# Fitting a helical minibinder to a C2orf76 homolog

A tryptophan ends the chain of the UPF0538 protein C2orf76 homolog (isoform X1) from Elasmobranchii, and its broad indole ring marks one edge of the site explored here. The site also takes in a proline-rich stretch and several basic side chains. The binder was a helical protein of 91 residues.

Target sequence: MSSEKITVTVRLVRSFEHRNFKPVVYHDVNVNQSVKEFLSFLQNDVSSKPGLPPPFRKHTYDTLKIIHQAHGAKTNDLVVSLDNDDQLILKETSTLKEAGVAHETEMAYFKKEDYETYKTNPVVIW

Starting binder: SLMSILRRLERIYGNSSRRIRRKARRLERLLRRVDALGNEAARSELRFINQTAEEMEEENLSEKDKELYVDDFIEQLEKFLEAQRKARANQ

The two are predicted to dock like this:
Amino acid sequence: MSSEKITVTVRLVRSFEHRNFKPVVYHDVNVNQSVKEFLSFLQNDVSSKPGLPPPFRKHTYDTLKIIHQAHGAKTNDLVVSLDNDDQLILKETSTLKEAGVAHETEMAYFKKEDYETYKTNPVVIW
Amino acid sequence: SLMSILRRLERIYGNSSRRIRRKARRLERLLRRVDALGNEAARSELRFINQTAEEMEEENLSEKDKELYVDDFIEQLEKFLEAQRKARANQ
């Protein structure tokens, strides 16, 4: 079970409307672990990560959603796609592999309350 | 308001190392550029920065953490200004 290790990027989202986020890369992630296990790992790791600005360490995150990049890095109109939640939000009872996480997958990590609020009025602030 | 933010930043960074104070002056220049845009997006962005700085003042911060904050403020405002420039160019 431990033979399949991948690298993923987790985009820590503090604010959707102000596009305030930071990527963190995780190596040697076991793709066969449960999403619940990975969420617990992230909660503990992020809260104490020395290189993160304190607002990102203190912020509460509870939800992962896979990011599909539709274009290059020149334009970033959205921090994460607002559709396909059923397919792209990771379910705690799934393994990472079952949820569609693979090598070099990027995921947004955020507070669901903030995401739901943003979805109801995705204000074009910038 | 811009002056409220600038007074807060002076309280936070005024006694910091020369390196960190240089970053704070760069941050001030960026804040002035954002304020000069005069639109609602700029006002909202300034409020977001001010809220973060207000939370910062309530903490006992190491010089390392102060530097992480100022670096993050600079990055945030540079992204904002670039997005505003692109939006204008597309109109």

Nothing was measured at the bench, so every structure and outcome below is a computed prediction.

The starting binder faced the target with its third and fourth helices. These reached the target's terminal W126, the strand and loop residues from R14 to K22, and the segment from G51 to K58, which holds prolines P53, P54 and P55. Each mutant was made from the best design so far and compared with it. All substitutions are in the binder.

## D65→Y

D65→Y was expected to be a much weaker binder. In helix 4, the aspartate had rested against target P54 and formed a salt bridge with R57. Tyrosine still touched R57 but offered no negative charge and left the proline, which probably explains the loss. D65 stayed.

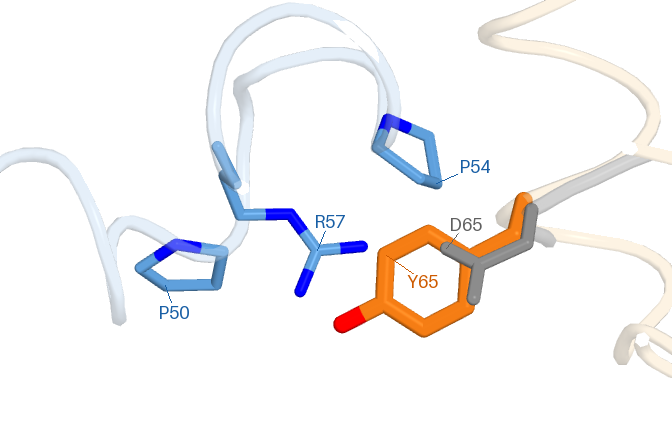
D65→Y near target P50, P54 and R57, with the old side chain in gray, the new one in orange and target residues in blue. Here and below, any dashes link polar atoms that lie close in one sampled model; only those that persist from model to model count as bonds in the text.

## K79→E

K79→E made no appreciable difference to predicted binding. The helix 4 lysine had hydrogen-bonded to the backbone of target R19 and leaned on W126. Glutamate kept only the tryptophan contact, suggesting that the hydrogen bond was dispensable. The substitution was not kept.

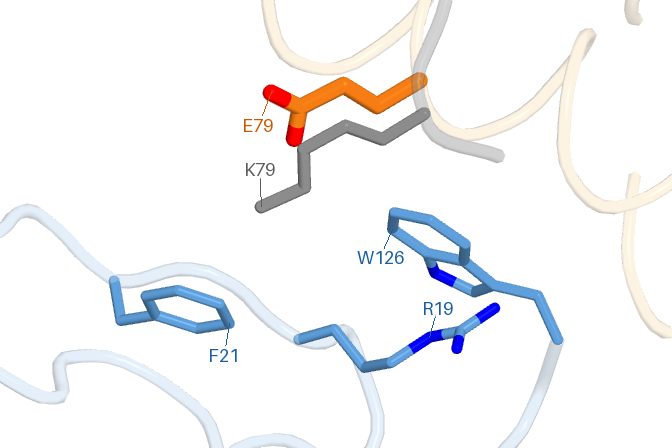
K79→E with target R19, F21 and W126.

## D72→L

D72→L brought a predicted gain. The aspartate, midway along helix 4, had paired with target K22 while lying against P53. Leucine gave up the salt bridge, kept P53 and reached P55 and F56. Covering these nonpolar rings was apparently worth more than the ion pair, especially as binder E75 also served K22. This became the best design so far.

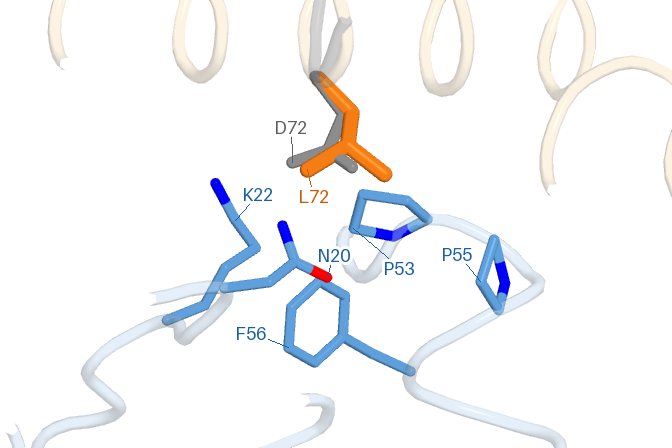
D72→L among target K22, P53, P55 and F56.

## S4→G + A41→M

With S4→G + A41→M, the design was expected to be a stronger binder. Position 4, in helix 1, had no lasting target contact before or after. In helix 3, A41 had touched only target I125, whereas the longer methionine also reached W126. Sheltering the indole is the likelier source of the gain, although neither substitution was tested alone. Both were carried forward.

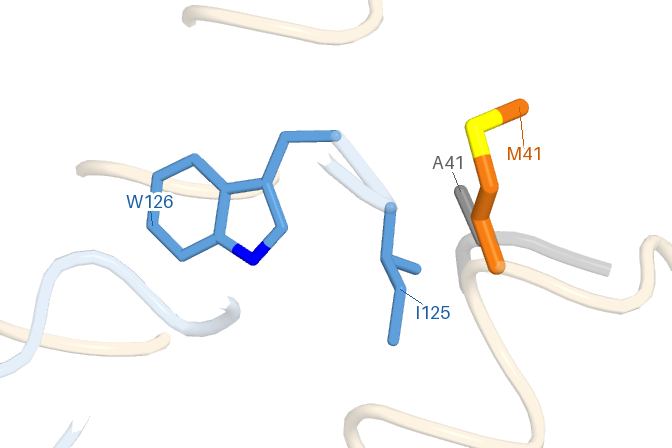
A41→M beside target I125 and W126.

## F48→P + E59→L + L68→F + K79→E

F48→P + E59→L + L68→F + K79→E produced a large predicted loss. The mutant could not be placed reliably on the target, so its new contacts are unknown. F48 had covered target R14, S15, H18 and N20, E59 had paired with K58, and L68 had lain over G51, P53 and P54. Proline could both remove an aromatic surface and disrupt helix 3, but the blame cannot be assigned. Only K79→E had been tried alone, without harm. The set was dropped.

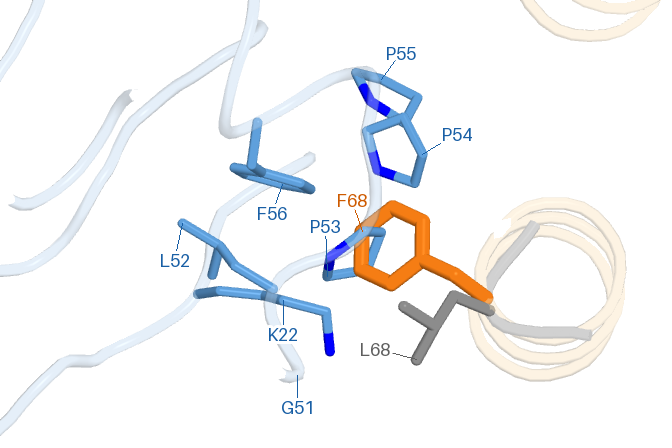
L68→F near target G51, P53 and P54, with the mutant superimposed on the earlier design's pose.

## Q76→D

A much weaker binder was predicted for Q76→D. From helix 4, the glutamine had hydrogen-bonded to target N20 and the H18 backbone, and had touched W126. Aspartate held only N20, and binder E45 also stopped resting against W126. Being shorter and unable to donate a hydrogen bond, aspartate probably could not replace the amide. Q76 remained.

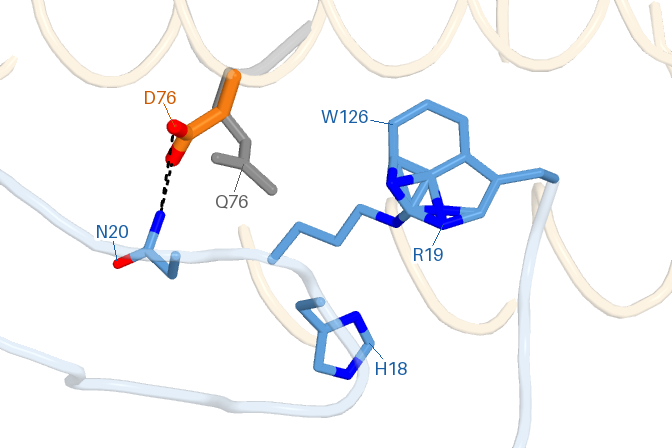
Q76→D with target H18, R19, N20 and W126.

## T52→Q + L72→I + K79→Y + Q84→Y

The outcome of T52→Q + L72→I + K79→Y + Q84→Y was a large predicted loss. Q52 preserved the hydrogen bond to target R14, and I72 exchanged P55 for K22. Y79 lay against R19, losing the backbone hydrogen bond and W126. Binder Y84 and A87 now met that tryptophan, but E45 let go of it and M41 left I125. The rearrangement around the target's tail may have been costly, though no single cause was isolated. None was kept.

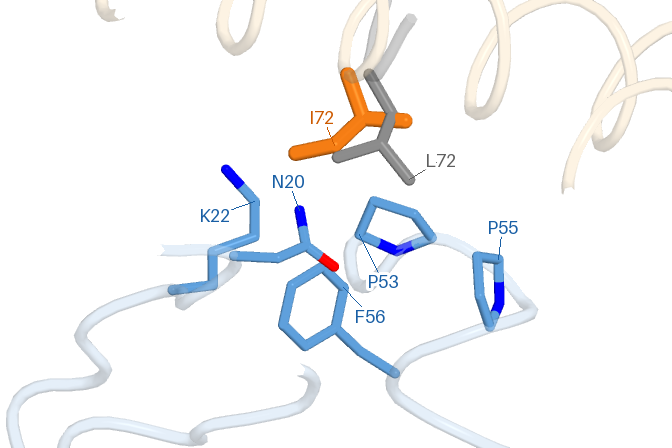
L72→I among target K22, P53, P55 and F56.

## F48→M + E55→Q + L68→F + Q76→S

F48→M + E55→Q + L68→F + Q76→S was expected to bind far more weakly, and was discarded. No trustworthy arrangement of the complex emerged. E55 had only grazed target R14 and K58, but the other substitutions replaced well-engaged residues: F48 over the H18 region, L68 by the prolines and the hydrogen-bonding Q76. Any of these could have contributed.

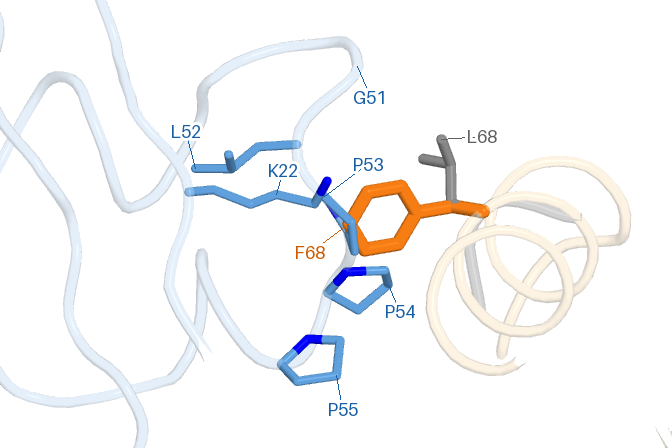
L68→F by target G51, P53 and P54, with the mutant overlaid on the earlier design's pose.

## M41→A + T52→I + L72→E + K79→N

M41→A + T52→I + L72→E + K79→N gave a predicted loss. A41 no longer reached target W126, I52 could not hydrogen-bond to R14, and N79 lost the R19 backbone. E72 gained a salt bridge to K22 and a hydrogen bond to N20, but left P55. The new polar contacts evidently did not make up for the rest, which included reversing both earlier interface substitutions in character. The mutant was set aside.

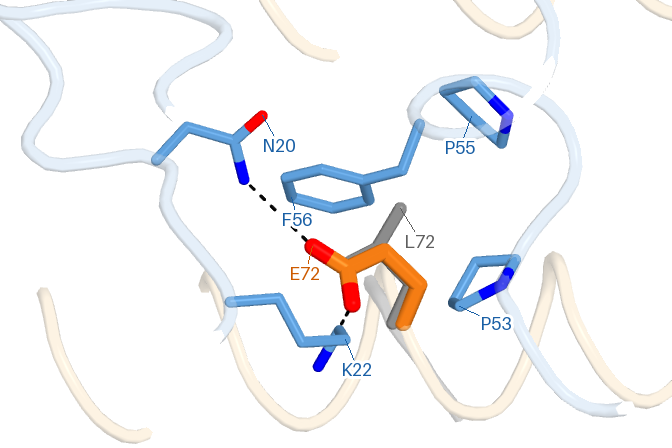
L72→E near target N20, K22, P53 and F56.

## L27→V

Predicted binding was essentially unchanged by L27→V. Neither side chain made lasting contact with the target from helix 2, and the binder seemed to tolerate the smaller one. L27 was retained.

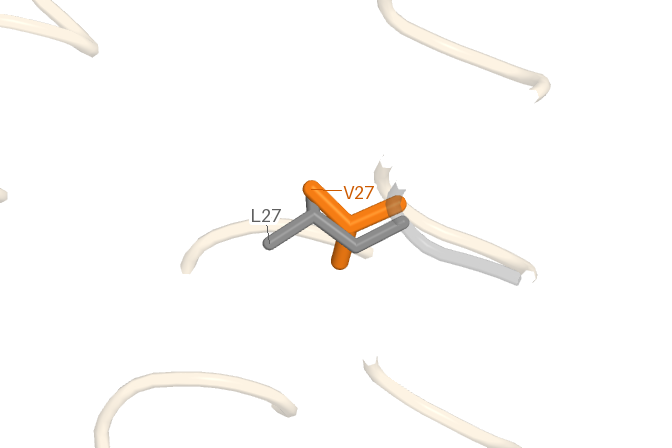
L27→V, with no target residue near enough to be drawn.

## R8→K + A24→V + T52→D + E55→D

R8→K + A24→V + T52→D + E55→D yielded a predicted gain. Positions 8 and 24 stayed clear of the target, and D55 only brushed K58. The clearest change was in helix 3, where threonine's hydrogen bond to target R14 became an aspartate salt bridge. Binder E45 also settled against H18, while L72 slipped off P55. Matching the arginine's charge plausibly helped, but the substitutions were only tested together. All four entered the best design so far.

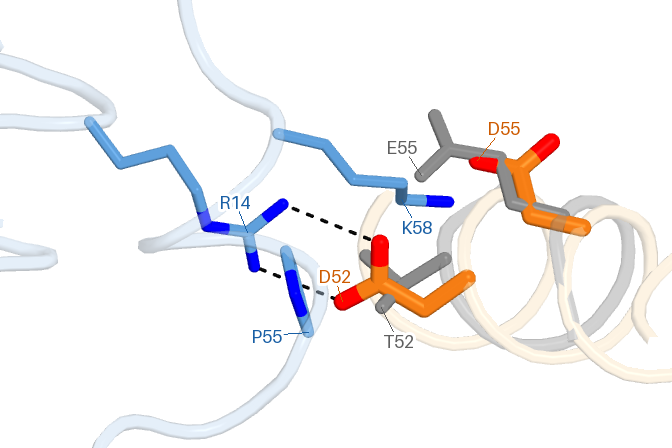
T52→D + E55→D with target R14, P55 and K58.

## E59→R

For E59→R, the predicted loss was large. The glutamate, in the loop between helices 3 and 4, had formed a salt bridge with target K58. Arginine put a positive charge beside that lysine instead. Farther away, binder E45 lost its hold on W126 and some contact with H18, so repulsion may have shifted the whole interface. E59 stayed.

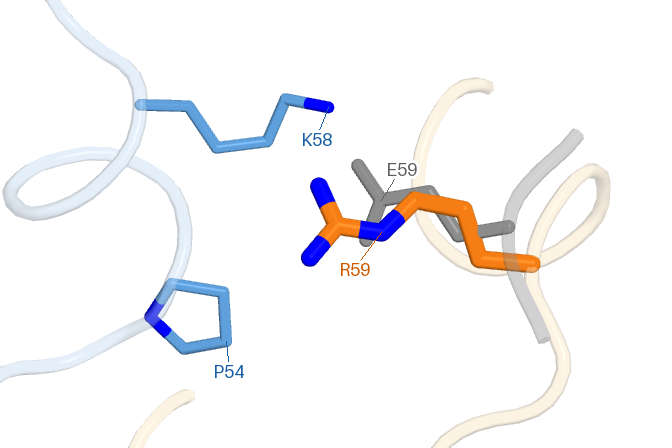
E59→R next to target P54 and K58.

## E45→L + F48→T + Y69→F + E75→D

E45→L + F48→T + Y69→F + E75→D was expected to be a far weaker binder. L45 touched target H18 but lost glutamate's hydrogen bonds to H18 and W126, and T48 scarcely reached the surface phenylalanine had covered. F69 kept P55 but not P54, while the shorter D75 lost K22. Binder Q76 and K79 also lost their hydrogen bonds. New contacts from binder S44, D52 and M56 apparently could not offset such widespread damage, and the set was rejected.

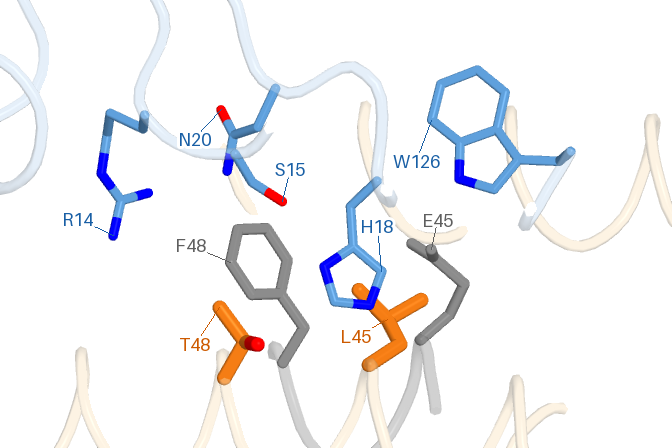
F48→T + E45→L facing target R14, S15, H18, N20 and W126.

## L68→T + F80→M

A predicted loss followed L68→T + F80→M. Both helix 4 positions kept their partners, target G51 and P53 for T68 and W126 for M80, although binder E45 lay less closely against H18 and W126. The contacts explain little here; a smaller, more polar side chain and the loss of an aromatic ring may simply have made the fit poorer. Neither was adopted.

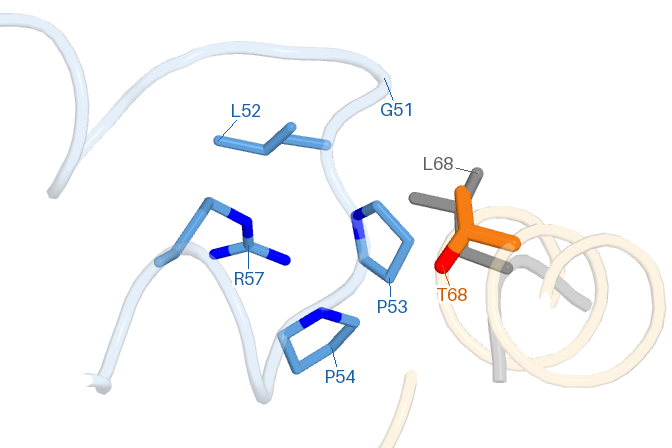
L68→T beside target G51, P53 and P54.

## Q84→D

Q84→D was expected to bind about as well as the best design so far. Late in helix 4, the glutamine had only skimmed target W126, and aspartate made no lasting contact. There was probably little to lose, and Q84 was left in place.

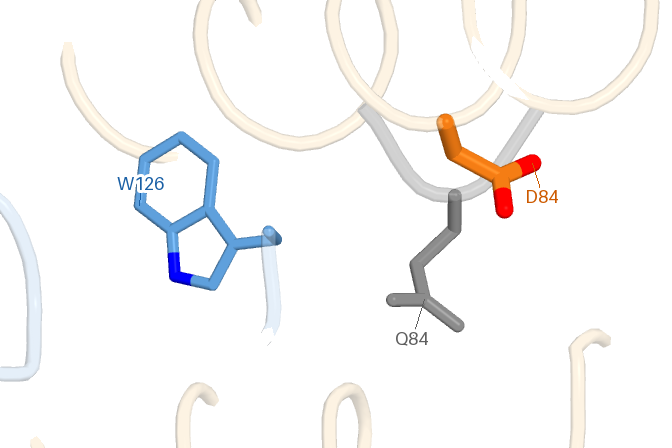
Q84→D near target W126.

## L72→M

L72→M gave neither a predicted gain nor a loss. Methionine kept leucine's contacts with target P53 and F56 and recovered P55. Either nonpolar side chain seemed to cover this patch adequately, and leucine was kept.

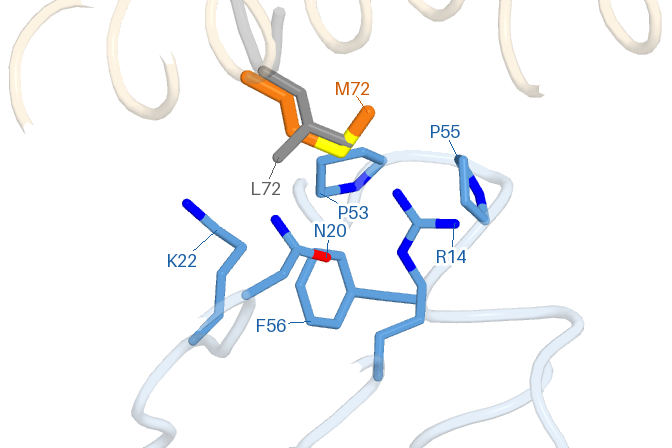
L72→M among target P53, P55 and F56.

## F48→Q + D52→E + L72→I + F80→I

F48→Q + D52→E + L72→I + F80→I led to a large predicted loss. E52 maintained the salt bridge to target R14, and I72 still met P53 and F56. However, Q48 retained only H18, I80 lost W126, and binder E45 came away from H18 even as S44 gained a hydrogen bond there. Removing the two phenylalanines is the most plausible cause, though this was not isolated. The mutant was dropped.

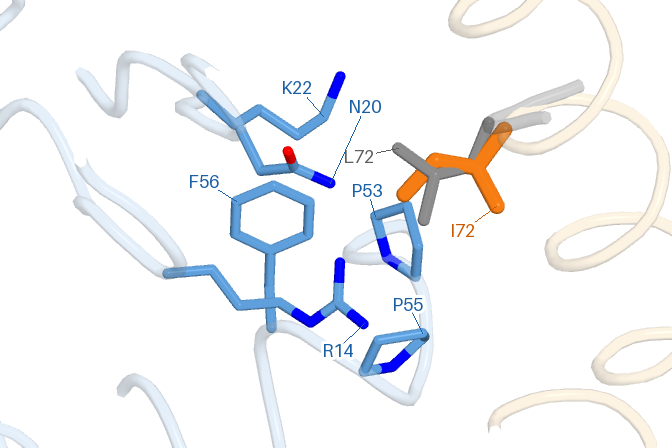
L72→I with target K22, P53, P55 and F56.

## What the predictions favor

The best design overall carried S4→G + R8→K + A24→V + A41→M + T52→D + E55→D + D72→L. It was expected to be a much stronger binder than the starting design, and its interface was modelled with confidence.

Final binder: SLMGILRKLERIYGNSSRRIRRKVRRLERLLRRVDALGNEMARSELRFINQDAEDMEEENLSEKDKELYVDLFIEQLEKFLEAQRKARANQ

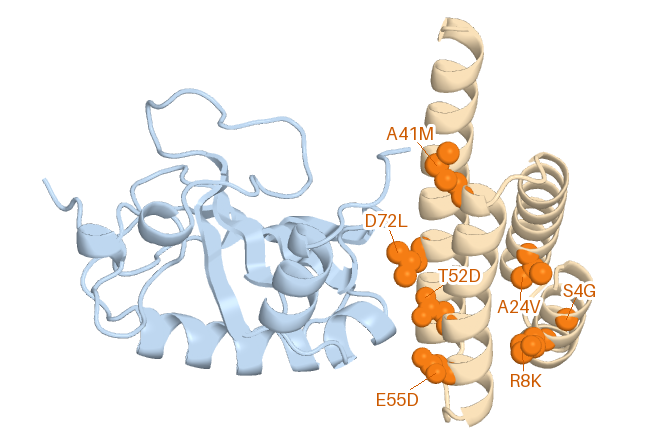
The final complex, with the target in pale blue, the binder in pale orange and side chains that differ from the start as orange spheres.

The predictions favored nonpolar cover for the target's rings. Against P53 and F56, binder position 72 did better with leucine than aspartate, and methionine served equally well. L68 and Y69 covered the neighboring prolines, while M41, F80 and A83 surrounded W126. F48 spanned R14, S15, H18 and N20. Every mutant that replaced it fared much worse, though always with other substitutions present.

Around these surfaces, the predictions favored acids facing the target's bases: D52 at R14, E59 at K58, D65 at R57 and E75 at K22. Single substitutions support this most directly at 59 and 65. Q76 supplied an amide long enough to link the H18 backbone with N20, and E45 bridged H18 and W126. Binder positions 27, 79 and 84 tolerated the single substitutions tried.

The changes to avoid, on this computed evidence, are a positive charge beside K58, loss of the acid at R57, aspartate in place of Q76 and, less certainly, removal of the phenylalanines at 48 and 80.